A minibinder against TrpR, YerC/YecD

The starting design was a 93-residue minibinder that laid its second and third helices against a mostly helical patch of the target, a TrpR, YerC/YecD protein from Bacteria candidate phyla.

The target's sequence was: MDMEPELNNKQMQELFDAVAQLKSSAEAKQFLRDLCTFSELNAMAERWQVAQQINKKVPYRKIAQQTGSSTATITRVAHWIHHGMGGYKLLLSRKK

The binder began as: GKEEIERIAKEGKEFVRKEFGGSPNVTMHLTQVDAMMQFVASADDVDDGLAALRKFKAEFLAALRASDEYTEAAHNETIQVVDFVYNKVKALQ

Predicted starting complex, target first:
């Protein structure tokens, strides 16, 4: 049984399908800027930067200094890298 | 030094597995131990490390309170995990 069944509802599936059709960073910028508030975009961008820094083995104190992220944000991103759905790992492996 | 950091990290994870192995929060607590020991490892001395742990505790508990995923159990368990690590680091003095 899926532990997060709310991710399978029709609205969520349609969102994931729309994101999957994006073909460039320019299209992603257009869609995400239309879809999200600036606050939402900033939060997502912060988490992605933290994930990249963790992947590069940057010490957490330095991550906090460079990104302005709280220790909680860094810890929770680290948790999702190792125990989430594998989405961070998927995209991080493509960056190398 | 490095040997004490690795020892305390191992002890912290053992504490988490023993006390919270059945908790839905166990993997978060294991991650908390690793994160805390990262901050301690980059500290200038033991006092700086203890200050980093106090900051970690305050920030993590505040984030749990603000989270849609807050539970009283996660809050209380986090306190025990941080306090365990704090006391182990304090014992290095």
């Amino acid at each position: 049984m899926d532990m997060e069944p709310e991710l399978n509802n029709k609205q969520m599936q349609e969102l994931f399908d729309a994101v999957a059709q994006l073909k460039s960073s320019a299209e992603a910028k257009q869609f995400l800027r239309d879809l999200c508030t600036f606050s939402e975009l900033n939060a997502m961008a912060e988490r992605w930067q933290v994930a990249q820094q963790i992947n590069k083995k940057v010490p957490y104190r330095k991550i906090a200094q460079q990104t302005g992220s709280s220790t909680a944000t860094i810890t929770r991103v680290a948790h999702w890298i190792h125990h989430g759905m594998g989405g961070y790992k998927l995209l991080l492996s493509r960056k190398k | 030094g490095k040997e004490e950091i690795e020892r305390i990290a191992k002890e912290g994870k053992e504490f988490v597995r023993k006390e919270f192995g059945g908790s839905p929060n166990v993997t978060m607590h294991l991650t908390q131990v690793d994160a805390m020991m990262q901050f301690v490892a980059s500290a200038d001395d033991v006092d700086d490390g203890l200050a980093a742990l106090r900051k970690f505790k305050a920030e993590f508990l505040a984030a749990l309170r603000a989270s849609d995923e807050y539970t009283e159990a996660a809050h209380n368990e986090t306190i025990q995990v941080v306090d365990f690590v704090y006391n182990k680091v304090k014992a290095l003095q």

Along the binder's second helix, T27, M28 and T31 gathered around the target's H79, while A35, Q38 and F39 met its Y60. From the third helix, F56, E59 and F60 covered the target's T71, A72 and T75. The binder's D48 and E69 formed salt bridges with the target's R61 and R76, respectively.

Every structure and outcome here was a prediction, with no measured affinity behind it. Each mutant was compared with its parent, the best design up to that point.

We begin with F56->E, at a binder phenylalanine that lay against the target's T71 and T75. The binder bearing this mutation was predicted to stick to the target worse than the parent, and it was set aside. The glutamate still reached T71 but lost T75. Despite small gains elsewhere, a charged group was probably a poor substitute for a ring that could cover the methyl groups of both threonines.

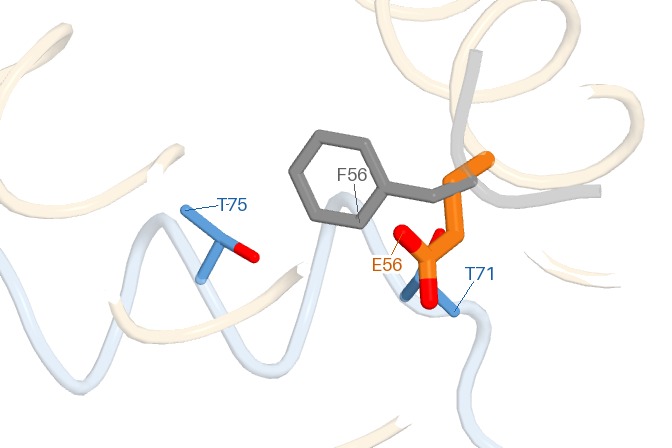
F56->E beside the target's T71 and T75, with the old side chain in gray, the new one in orange and target residues in blue. In every panel, a dashed line is a polar contact in that particular model; the description keeps to bonds found in a majority of the models.

In A52->I, the residue replaced was an alanine on the third helix that only grazed the target's R61. When introduced into the binder, this mutation greatly improved predicted binding, and the mutant became the parent. The isoleucine rested against R61, the binder's F39 now reached the target's I74, and its S42 gained a backbone hydrogen bond with R61. Arginine has a greasy stem beneath its charged tip, and the larger side chain plausibly filled a gap beside it.

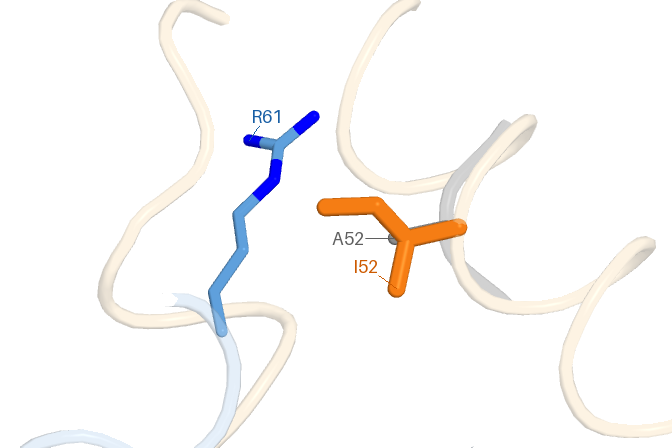
A52->I with the target's R61.

F56->L returned to the ring over the target's T71 and T75. What it did to modelled binding was weaken it greatly. No reliable bound arrangement emerged, so there were no new contacts to read. Taken with the glutamate, this suggested that the position needed the breadth or shape of the ring, beyond simply being hydrophobic.

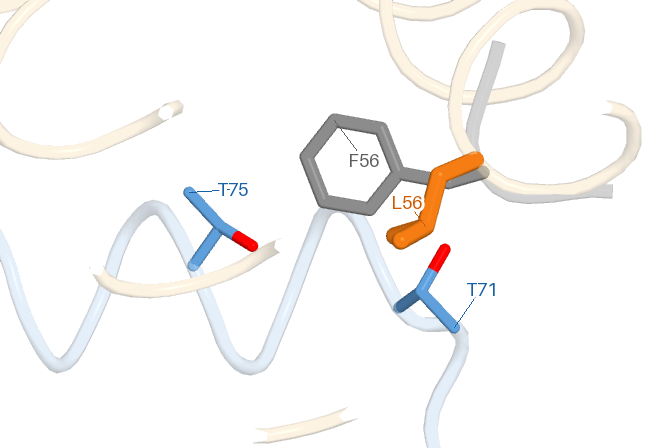
F56->L with the target's T71 and T75.

F39->W altered a binder residue nestled among the target's Y60, R61, T71 and I74. This mutant was expected to hold the target far less well than the parent. It could not be placed on the target with any certainty, which left the cause open, though a double ring may have been too much for a space fitted to phenylalanine.

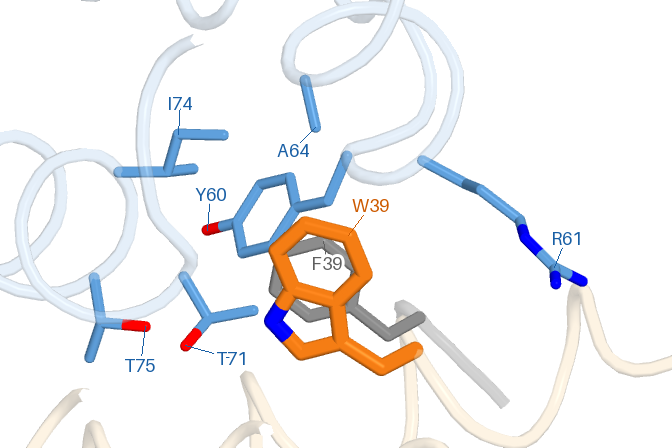
F39->W amid the target's Y60, R61, A64, T71, I74 and T75.

A35->V changed an alanine on the second helix that touched the target's Y60 and T75. Introducing it impaired predicted binding. Valine kept both neighbors, and the binder gained a hydrogen bond from Q38 to the target's Y60 backbone and a contact from F39 to its A64. But F39 lost the target's I74, and F56 lost its T75. The extra bulk seemed to nudge the nearby rings out of place.

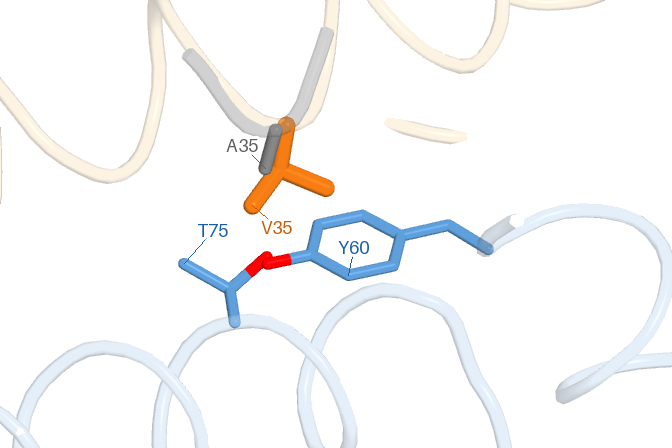
A35->V with the target's Y60 and T75.

D44->E lay in a binder loop, where the aspartate just brushed the target's R61. Its effect on computed binding was to leave it about as it was, so the parent stayed. The glutamate hardly met R61 either. With the same charge and so little contact, the extra length apparently made little difference.

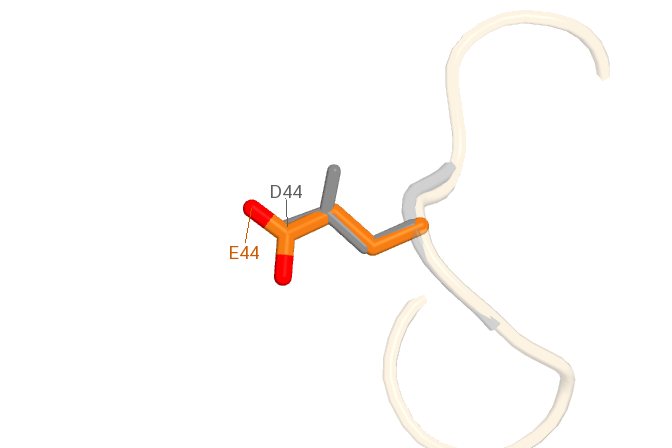
D44->E, with no target residue near enough to be drawn.

F60->N replaced a binder ring that leaned on the target's A72 and T75. The binder bearing it was predicted to stick better than the parent, and the mutation was carried forward. Asparagine kept A72 and made a hydrogen bond to the target's T71, although both this position and the binder's F56 lost touch with T75. Threonine offers a hydroxyl as well as a methyl, and here a polar partner was apparently worth more than the lost packing.

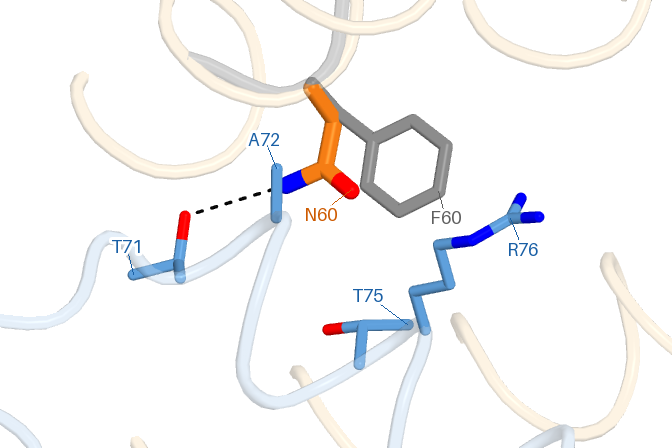
F60->N with the target's T71, A72, T75 and R76.

A35->N revisited the alanine beside the target's Y60 and T75. In the model, this mutation severely impaired binding. The asparagine touched both residues and even hydrogen-bonded to T75, but the binder's M28 lost its backbone hydrogen bond with the target's H79. As with valine, a larger side chain here seemed to disturb contacts elsewhere, and a new hydrogen bond did not make up for it.

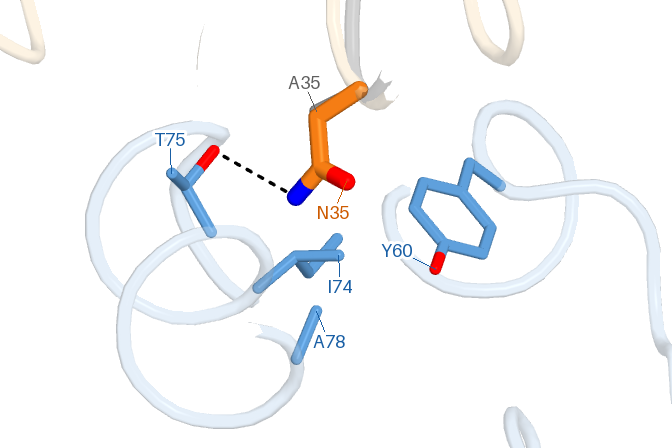
A35->N with the target's Y60, I74, T75 and A78.

E69->I exchanged the loop glutamate that paired with the target's R76. What this did to predicted binding was weaken it. The isoleucine found no lasting partner, and the binder's M28 no longer nestled against the target's H79. The simplest reading was that the salt bridge had been useful, and a hydrocarbon had nothing to offer the arginine's charge.

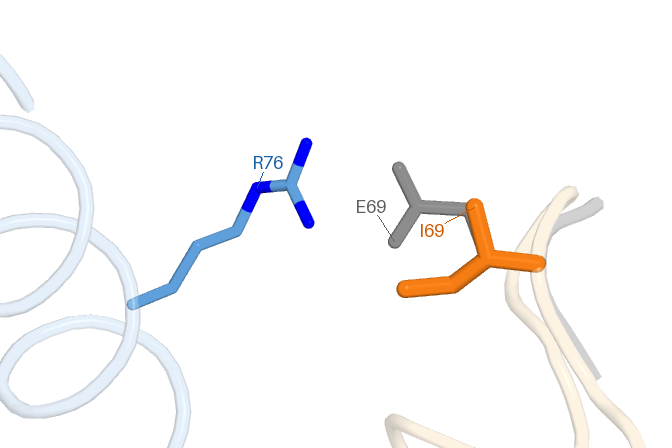
E69->I with the target's R76.

F39->R went back to the ring enclosed by the target's Y60, R61, T71 and I74. This binder was predicted to stick far worse than the parent, and the model gave it no dependable position on the target. Arginine would have brought a positive charge next to R61 while giving up the ring's snug fit, either of which might explain the result.

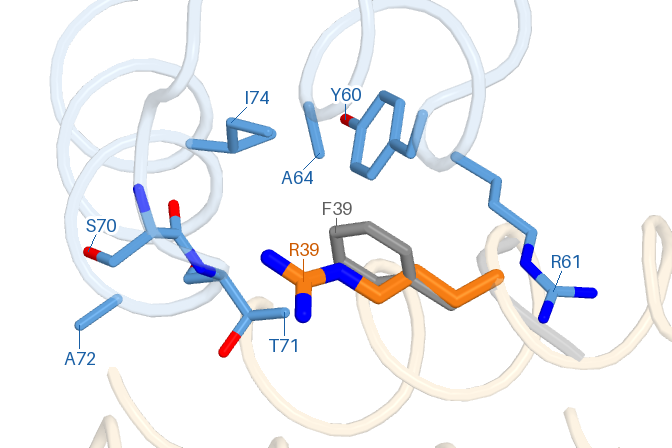
F39->R, overlaid on the parent's pose, with the target's Y60, R61, T71, I74 and their neighbors.

E59->Y concerned a binder glutamate that lay against the target's S70 and hydrogen-bonded to T71, including its backbone. Once introduced, the tyrosine greatly impaired predicted binding. How this mutant would sit remained uncertain. T71 lies at the start of a helix, where exposed backbone NH groups welcome a carboxylate, and a bulky phenol probably could not fill that role.

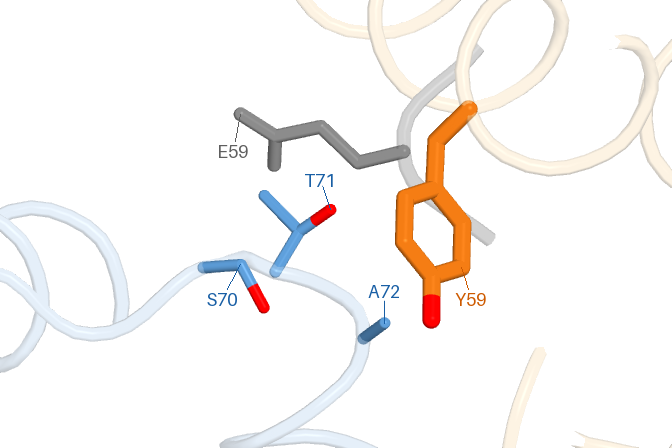
E59->Y, overlaid on the parent's pose, with the target's S70, T71 and A72.

A35->L was another change to the alanine facing the target's Y60 and T75. Its computed effect was to weaken binding greatly. Leucine kept both contacts, but the binder's F39 again lost the target's I74. Valine, asparagine and leucine differed in chemistry but were all larger than alanine, so lack of room was the likeliest common cause.

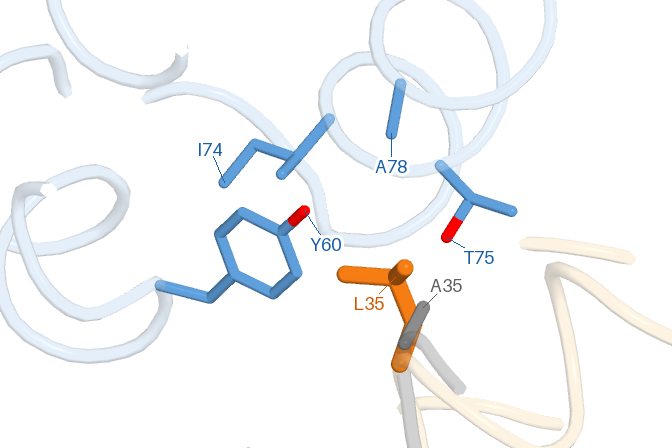
A35->L with the target's Y60, I74, T75 and A78.

F39->Y added a hydroxyl to the ring among the target's Y60, R61, T71 and I74. The mutant was expected to bind less well than the parent. Tyrosine kept the other neighbors but lost I74, and the binder's A35 lost the target's T75, even as Q38 gained a hydrogen bond to the Y60 backbone. This closest relative of phenylalanine cost less than tryptophan or arginine had, consistent with a site particular about both size and polarity.

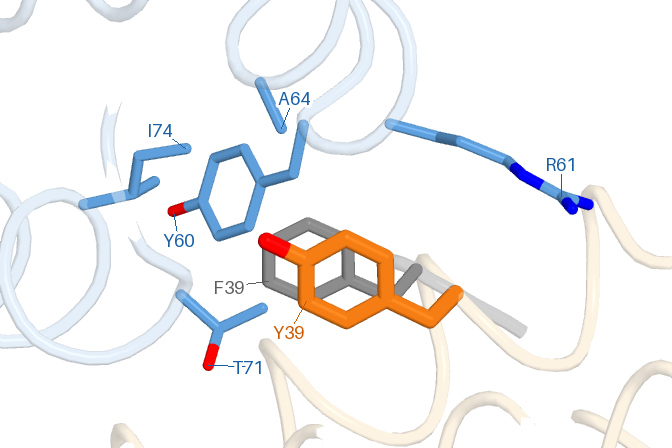
F39->Y with the target's Y60, R61, A64, T71 and I74.

Q38->N shortened a binder side chain that rested on the target's Y60. This mutation improved predicted binding, and the mutant took over as parent. Asparagine stayed against Y60 and added a hydrogen bond to its backbone. Glutamine had made such a bond in mutants that lost other contacts, so the shorter amide may have managed it without that price.

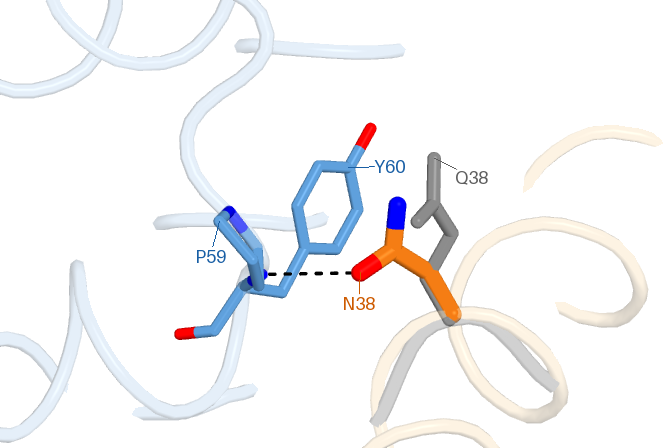
Q38->N with the target's P59 and Y60.

N38->G then removed the side chain that touched and hydrogen-bonded to the target's Y60. What that did to modelled binding was weaken it. Glycine scarcely reached Y60, and the binder's M28 lost its packing against the target's H79. This supported a useful role for the amide, though glycine's flexibility might also have loosened the helix.

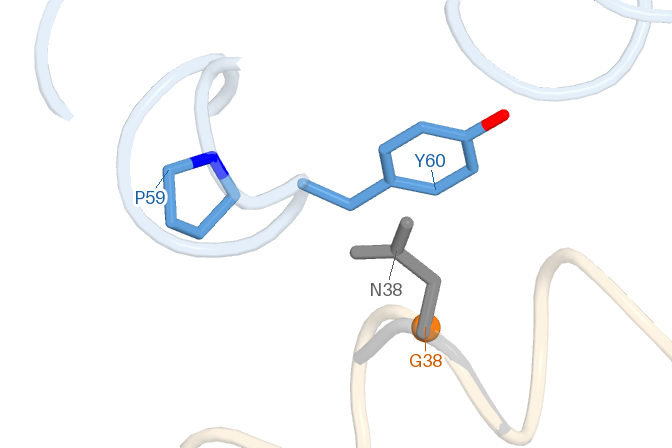
N38->G with the target's P59 and Y60.

A43->Q changed a loop alanine that made only glancing contact with the target's R61. The binder bearing it was predicted to stick worse than the parent. Glutamine lay against R61 and hydrogen-bonded to it, but the salt bridge from the binder's D48 disappeared, and its E69 came near the like-charged E4 of the target. The new residue seemed to compete for R61, trading a charged partner for a neutral one.

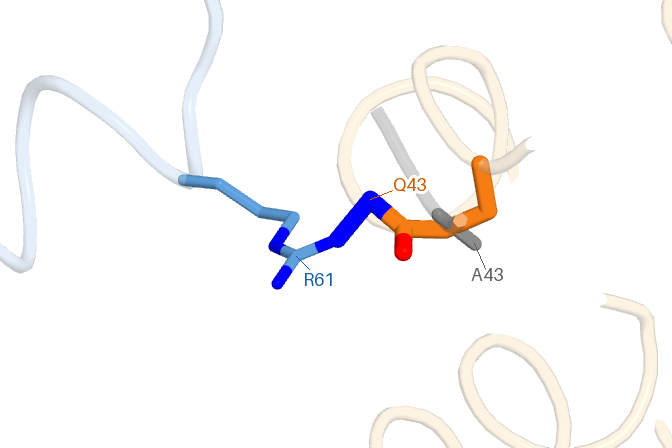
A43->Q with the target's R61.

The best design overall thus carried A52->I, F60->N and Q38->N. It was predicted to bind far better than the starting design, with a confidently modelled interface in which the binder's F56 once more touched the target's T75.

Its sequence was: GKEEIERIAKEGKEFVRKEFGGSPNVTMHLTQVDAMMNFVASADDVDDGLAILRKFKAENLAALRASDEYTEAAHNETIQVVDFVYNKVKALQ

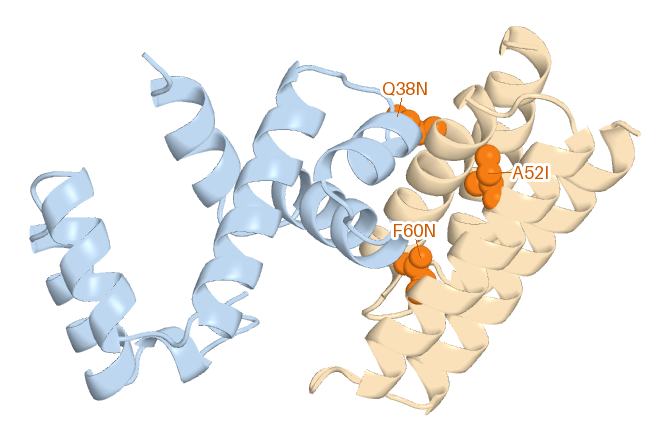
The final complex, with the target in pale blue, the binder in pale orange and the side chains that differ from the start as orange spheres.

So what did this target want? The predictions favored a closely fitted core against its Y60, T71, I74 and T75, with a small alanine at binder position 35 and phenylalanines at 39 and 56. Beside the target's R61 they favored a hydrophobic isoleucine at 52, with the salt bridge from D48 left intact. Around that core they favored well-placed polar groups: asparagine at 38 for the target's Y60 backbone, glutamate at 59 and asparagine at 60 for its T71, and glutamate at 69 for its R76. The binder's T27, M28 and T31 met the target around H79, but were never varied.

The changes to avoid, by these predictions, were added bulk at 35, replacement of the rings at 39 and 56, removal of the side chain at 38, and loss of the acids at 59 and 69. A new hydrogen bond was no guarantee of progress, since those offered by asparagine at 35 and glutamine at 43 came at the expense of interactions the binder already had.